Engineer: What surface of the target does the binder cover?

Analyst: A largely hydrophobic stretch of an ester cyclase from Terriglobus albidus, formed by several strands with neighbouring helices and loops. The structures and outcomes here are all computed, so they may be mistaken.

Engineer: The target sequence is MSILPELVSPGVINHFNDKDEIGIEAFTRAVQRITGIFPDGRFVIEDIVASGNNVAAHWSMTAINSAPIAGNPATGRTVTERAVVFYRFEGEKIAEVWLQVDQIGLFRQLGIKELAIDGQISAQTPH

The binder, a nanobody, starts as QVKLQQSGGGLVQPGGSLRLSCAASESIDGSYLMGWYRQAPGNQRELVATIYNGGTIYYADSVKGRFTISRDNAKNTVYLQMNNLEPGDTAVYYCNLLHFPGPLSLRNYWGQGTQVTVSS

A model of the two together, with the target as the first chain:
Amino acid sequence: MSILPELVSPGVINHFNDKDEIGIEAFTRAVQRITGIFPDGRFVIEDIVASGNNVAAHWSMTAINSAPIAGNPATGRTVTERAVVFYRFEGEKIAEVWLQVDQIGLFRQLGIKELAIDGQISAQTPH
Amino acid sequence: QVKLQQSGGGLVQPGGSLRLSCAASESIDGSYLMGWYRQAPGNQRELVATIYNGGTIYYADSVKGRFTISRDNAKNTVYLQMNNLEPGDTAVYYCNLLHFPGPLSLRNYWGQGTQVTVSS
Repeated sequence: MSILPELVSPGVINHFNDKDEIGIEAFTRAVQRITGIFPDGRFVIEDIVASGNNVAAHWSMTAINSAPIAGNPATGRTVTERAVVFYRFEGEKIAEVWLQVDQIGLFRQLGIKELAIDGQISAQTPH
Repeated sequence: QVKLQQSGGGLVQPGGSLRLSCAASESIDGSYLMGWYRQAPGNQRELVATIYNGGTIYYADSVKGRFTISRDNAKNTVYLQMNNLEPGDTAVYYCNLLHFPGPLSLRNYWGQGTQVTVSS
């Protein structure tokens, strides 16, 4: 993903589950987290809807759990992470993004029975 | 980067038909949405129709039943067949490509625009 300064506003407003952060640096960290957890993941956009300056999509990422997640060792299981994302554009650049990740669904597939809220979980419980 | 080359358009009388084409300069891997927007002078750019490479098609209410979007994957080309044209369809029509190379990252490409004028 070498494209971020060309596609994302420097002042992008990021809404990642229940956390709001401003700037391309926060956007970059989210991309790196998703790709870092599932480096060989199969990414599929399930559907896209666009209207005006707004784009919404829901996607899935299917991968083998080959790295620790939320402080839990790799399990070797095939898992699917699902998410919904909404973008607002200004011109050709992303100006605002809402990302909601089904973290509970992922944790159930990994055999995690309790939510950990320490510093090892990067995504938040959905509203 | 991908370039979108539009063709078609022009002047027609009310009730007439036109076909717009938009060719991408290369094949697009992964998930993408192609479509058409239009902008009349003094107005905001508005969505007309989209086609997702997974098959889902959307039409704005103002054109449903009159316009048809279609795709030729071998030519990396999307078409807009515009029938029963009305003066309110007069606008510059823009091809758009939304491409997801991976999670969260979205590339948004625009064609150069094509004038469509419907007048008696």

Numbering each chain sequentially, with no antibody scheme, what happens with binder substitutions L98E/S105T?

Analyst: Predicted binding is reduced. In CDR3, L98 rests against target V55, while S105 only grazes the target. The mutant has no reliable pose. A charge beside valine could be costly, but the two effects can't be separated.

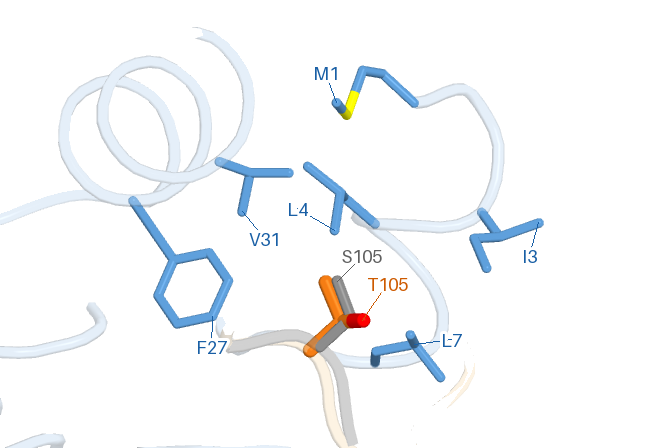
S105T near target I3, L4 and V31, with the old side chain gray, the new one orange and target residues blue. These views use one predicted model apiece and draw its polar contacts as dashes; some don't hold up in repeat predictions, and the text doesn't count them.

Engineer: What about L104M, also in CDR3?

Analyst: It is expected to be a weaker binder. Leucine nestles among target F16, F27, A30 and V31, and its backbone hydrogen-bonds to target Y87. Methionine yields no dependable pose; perhaps its flexible chain suits this pocket less well than branched leucine.

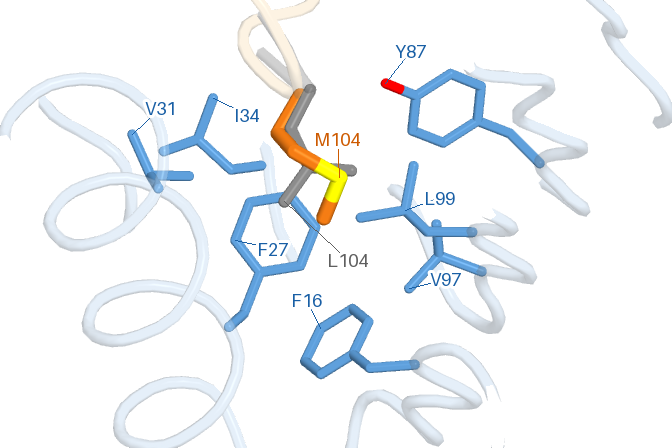
L104M with target F16, F27, V31 and Y87.

Engineer: And G102S in the same loop?

Analyst: That mutant is less likely to bind, by the model. Serine packs against target F43, which glycine only brushes, but binder P103 loses target I34 and M61, and binder L104 loses target F16. Glycine may allow a backbone shape that seats its neighbours.

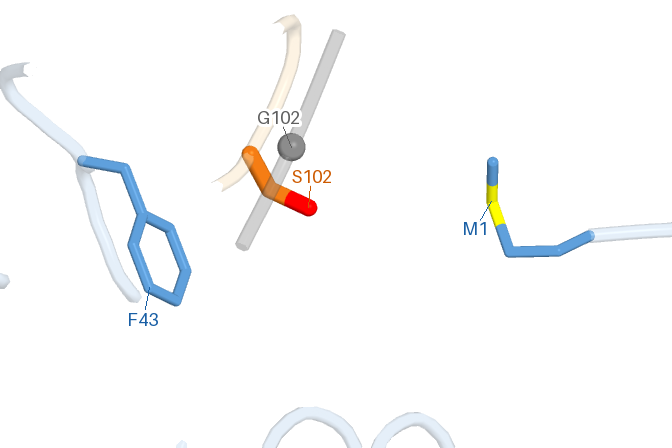
G102S beside target M1 and F43.

Engineer: How does Y52I in CDR2 fare?

Analyst: It is predicted to bind worse. Tyrosine lies along the target strand from I45 to I48 and hydrogen-bonds to the I45 backbone. Isoleucine has neither the broad ring nor the hydroxyl, which may be why no convincing pose emerges.

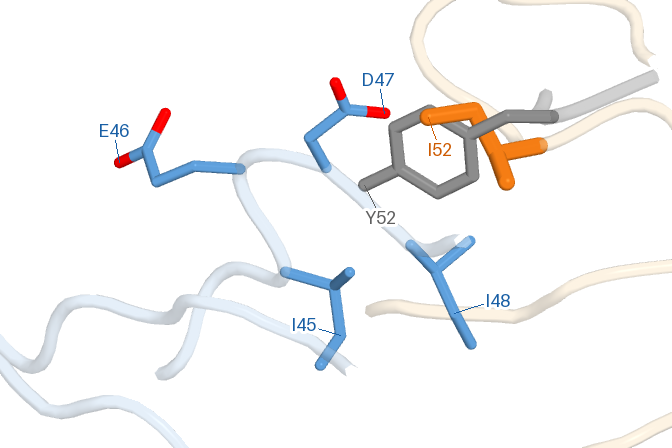
Y52I along target I45, E46, D47 and I48.

Engineer: Suppose we pair Y32F with L104T?

Analyst: Predicted binding drops, so the starting design remains the incumbent. Y32 in CDR1 hardly reaches target I48, whereas L104 occupies the hydrophobic pocket. Small, polar threonine is the likelier culprit, though the pose is uncertain and neither substitution is isolated.

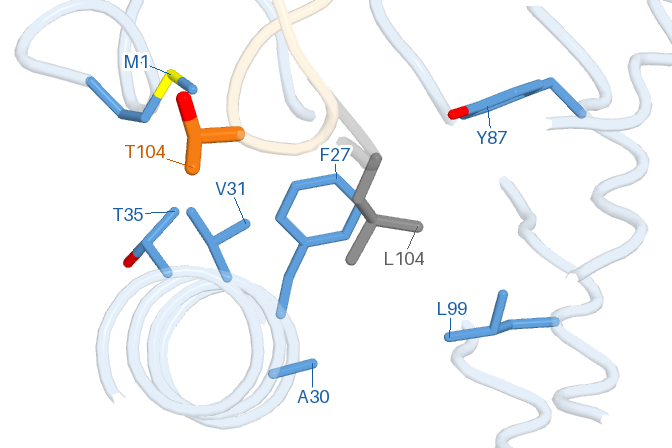
L104T laid onto the earlier design's pose, near target F27, A30, V31 and Y87.

Engineer: What does Y52W/S105I do?

Analyst: This mutant is predicted to bind better and becomes the incumbent. Tryptophan covers target I45, E46 and D47, without tyrosine's hydrogen bond. Isoleucine packs against target L4 and V31, where serine made only glancing contact. Binder framework residue W110 also gains a backbone hydrogen bond to target E92. Added nonpolar surface plausibly helps, but either substitution could be responsible.

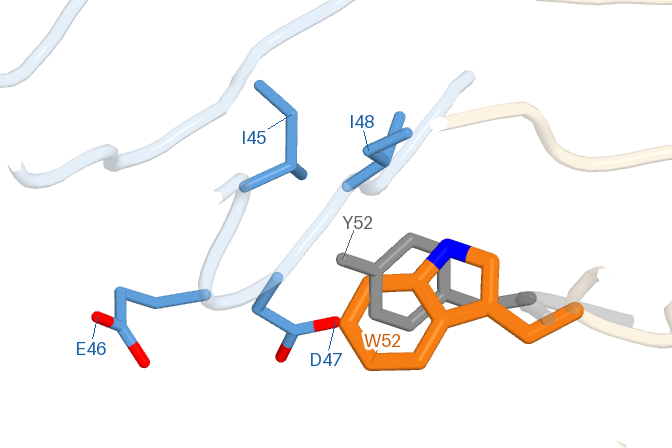
Y52W against target I45, E46, D47 and I48.

Engineer: On that incumbent, what about L104F?

Analyst: It is far less likely to bind, by the model. Leucine here contacts target F16, F27, A30, V31 and L99, and phenylalanine gives no trustworthy pose. The pocket seems to care about shape as well as hydrophobicity.

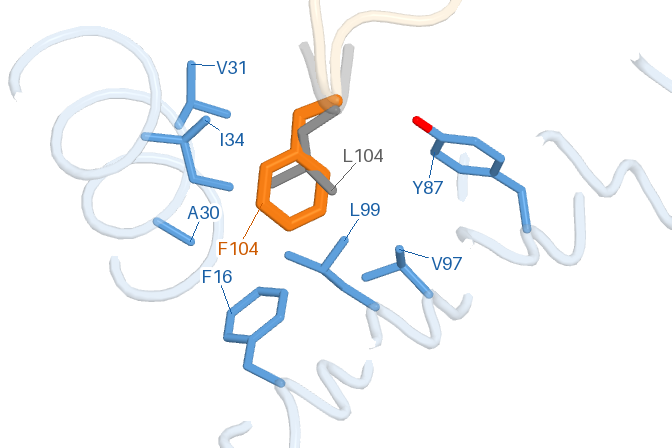
L104F among target F16, A30, V31 and L99.

Engineer: And L104F together with Y109F?

Analyst: Predicted binding is reduced, though less severely. This time F104 settles in, keeping leucine's contacts and adding target I34, V85 and V97. In CDR3, Y109 skims target L7 and E92, while F109 makes no lasting contact. So the ring can fit, but the contacts explain neither the decline nor why Y109F softens it.

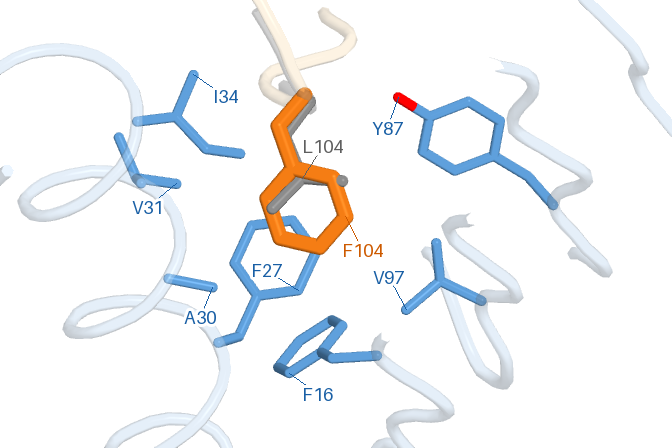
L104F with target F16, F27, I34 and V97.

Engineer: How about L104F/L106Y/Y109H?

Analyst: Expect a much weaker binder. Besides altering the pocket leucine and the peripheral Y109, this replaces L106, which sits against target V55, Y87 and F89. No reliable pose results. Tyrosine might crowd that patch, but L104F alone already gives a large predicted loss.

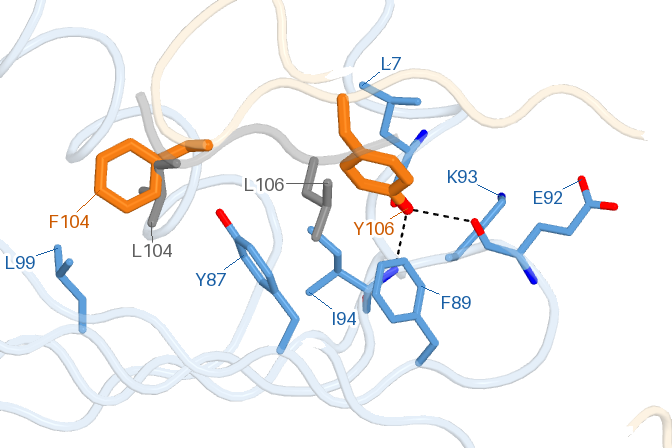
L104F and L106Y with target Y87, F89, I94 and L99.

Engineer: What happens with R107L in CDR3?

Analyst: Predicted binding improves, and this becomes the incumbent, retaining Y52W/S105I. Both arginine and leucine touch target L7, and binder F100 gains contact with target V85. Leucine probably offers the same nonpolar contact without bringing a charge up to a hydrophobic surface.

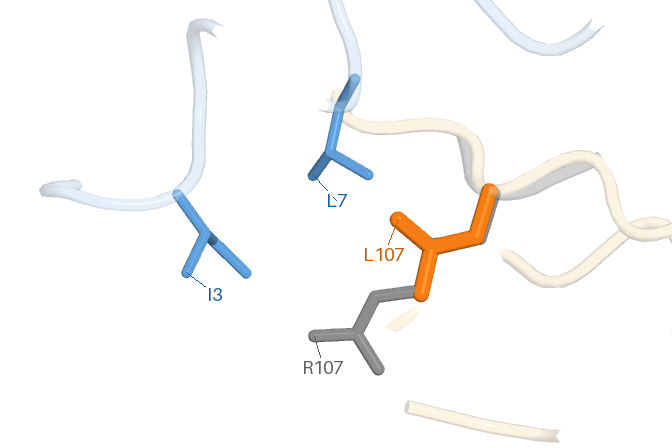
R107L beside target I3 and L7.

Engineer: Then I105L/N108S?

Analyst: The pair is predicted to bind worse. Leucine at 105 keeps target L4 but trades V31 for F27. Serine at 108, also in CDR3, touches target F89 as asparagine does. Binder F100 loses target V85. These small shifts don't reveal which substitution matters.

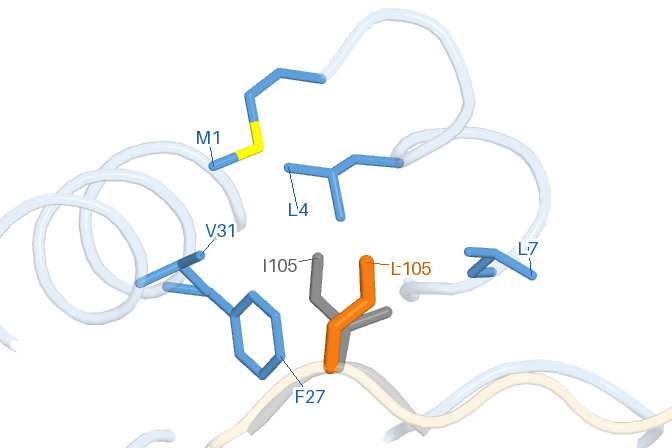
I105L near target L4, F27 and V31.

Engineer: What does F100Y do in CDR3?

Analyst: It makes binding less likely, by the model. Phenylalanine sits among target F43, I45, I48, A57, V85 and Y87. Tyrosine keeps most of these and hydrogen-bonds to Y87, but loses V85. In this setting, the bond may not repay the cost of burying a hydroxyl.

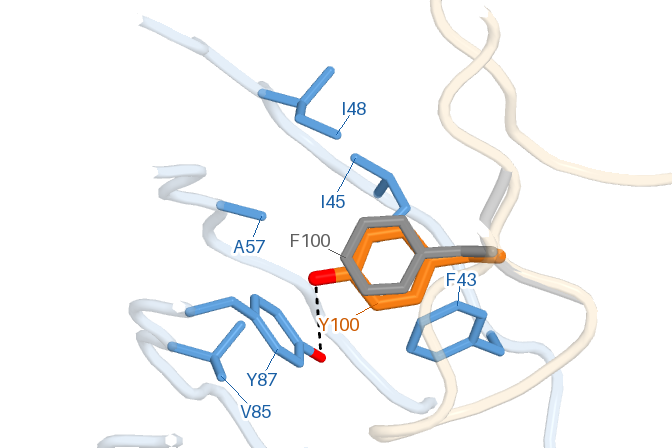
F100Y among target F43, I45, I48, V85 and Y87.

Engineer: And F100W/L106W?

Analyst: Predicted binding falls sharply. Both original side chains lie against the target's strands and share contact with its Y87. Two tryptophans may overfill that space, though without a credible pose neither can be singled out.

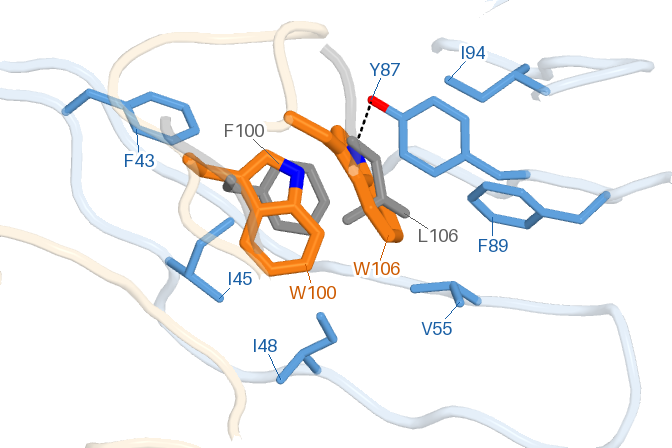
F100W and L106W with target F43, I48, V55, Y87 and F89.

Engineer: What about L33N/G102T/N108T?

Analyst: That is expected to be a far weaker binder. N33 in CDR1 still meets target I48, T108 still meets target F89, and T102 only brushes target V31, T35 and F43. Binder F100 loses target V85. The contacts hardly explain so large a drop; a polar residue against I48, or the loss of glycine's flexibility, might contribute.

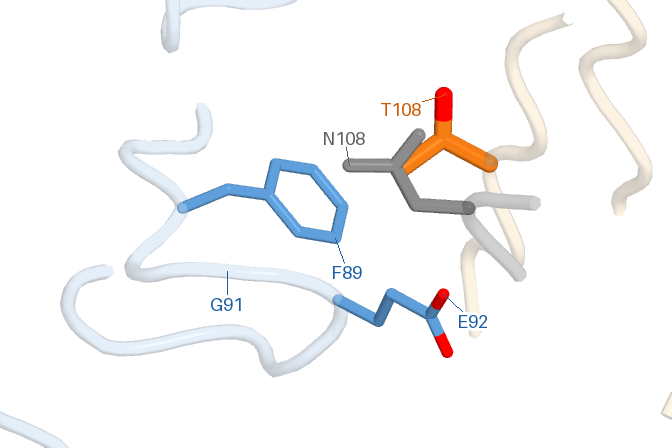
N108T near target F89, G91 and E92.

Engineer: How does S31V/F100M/L104S fare?

Analyst: It is predicted to bind much worse. In CDR1, valine loses serine's contact with target I45. M100 gains target W59 but gives up I48 and A57. S104 keeps the backbone bond to target Y87, yet packs only against V31, which binder I105 no longer reaches. The emptied pocket is a plausible cause, though all three substitutions shed contacts.

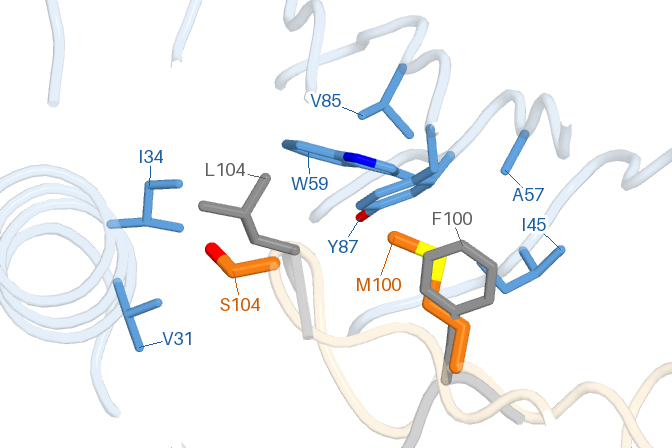
L104S and F100M with target V31, I45, W59 and Y87.

Engineer: And W52T/I105L?

Analyst: Predicted binding declines. Tryptophan here covers target I45, D47 and I48, while threonine holds no steady contact, presumably being too short. L105 again exchanges target V31 for F27, and binder F100 loses target V85. Either substitution could contribute.

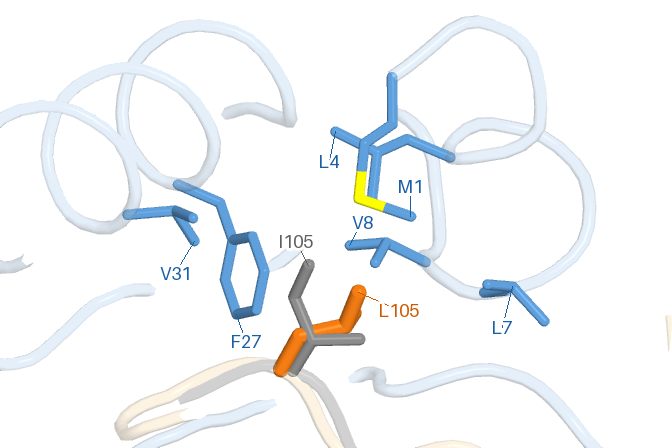
I105L with target L4, L7, F27 and V31.

Engineer: What about T56R/F100Y/P101G?

Analyst: This mutant is far more likely to bind, by the model, and becomes the incumbent. In CDR2, T56 scarcely reaches target D47, whereas arginine forms a salt bridge with it and hydrogen-bonds to the target's I48 backbone. Y100 now packs against target F43, I45 and W59, leaving I48, A57, V85 and Y87. Neither proline nor glycine at 101 makes steady contact.

Elsewhere, binder S31 and framework Y37 gain hydrogen bonds to the backbone of target I45 and G52, respectively, and binder L98 reaches target I48. Binder P103 loses target I34 and M61, and binder L104 loses target A30. The salt bridge is an attractive explanation, and glycine may let CDR3 resettle. But F100Y alone is predicted to hurt, and neither of the other substitutions is isolated.

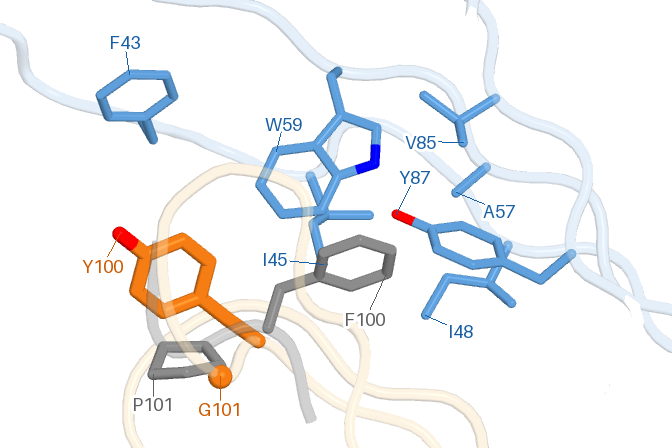
F100Y and P101G with target F43, I45, W59 and Y87.

Engineer: Which design is best overall?

Analyst: That one, carrying Y52W/T56R/F100Y/P101G/S105I/R107L. It is predicted to bind far better than the start, with a confidently modelled interface.

Its sequence is QVKLQQSGGGLVQPGGSLRLSCAASESIDGSYLMGWYRQAPGNQRELVATIWNGGRIYYADSVKGRFTISRDNAKNTVYLQMNNLEPGDTAVYYCNLLHYGGPLILLNYWGQGTQVTVSS

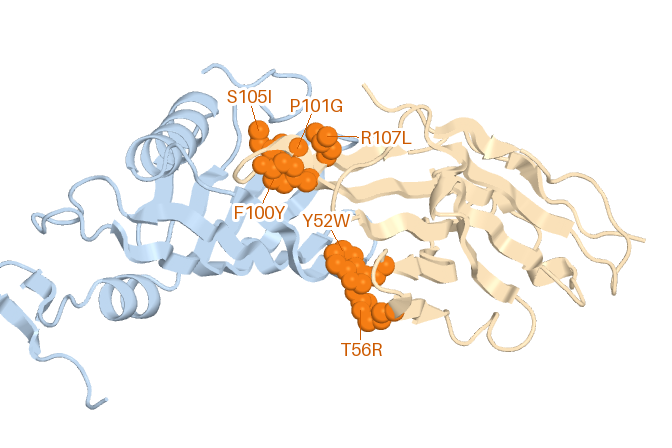
The whole final complex, with the target pale blue, the binder pale orange and side chains that differ from the start as orange spheres.

Engineer: So what does this target want from a binder?

Analyst: The predictions favor a hydrophobic CDR3 of well-matched shape. Binder position 104 suits leucine, in the pocket around target F16, F27 and V31, with its backbone bonded to target Y87. Leucines at 98 and 106 cover target V55 and F89, while I105 and L107 meet the nonpolar surface near the target's N-terminus. Position 100 suits an aromatic ring against target F43 and I45, with tyrosine favored only alongside R56 and G101.

Along the target strand from I45 to I48, the predictions favor a broad aromatic at binder position 52, serine at 31 for a backbone hydrogen bond, and arginine at 56 facing target D47, although the arginine's evidence comes from a combination.

They argue against replacing binder L104 or G102, shrinking the side chain at 52, or putting tryptophans at both 100 and 106. Charges against the hydrophobic patches also look unfavorable. Extra contacts alone are a poor guide, since F104 can touch more of the target and still be predicted to bind worse.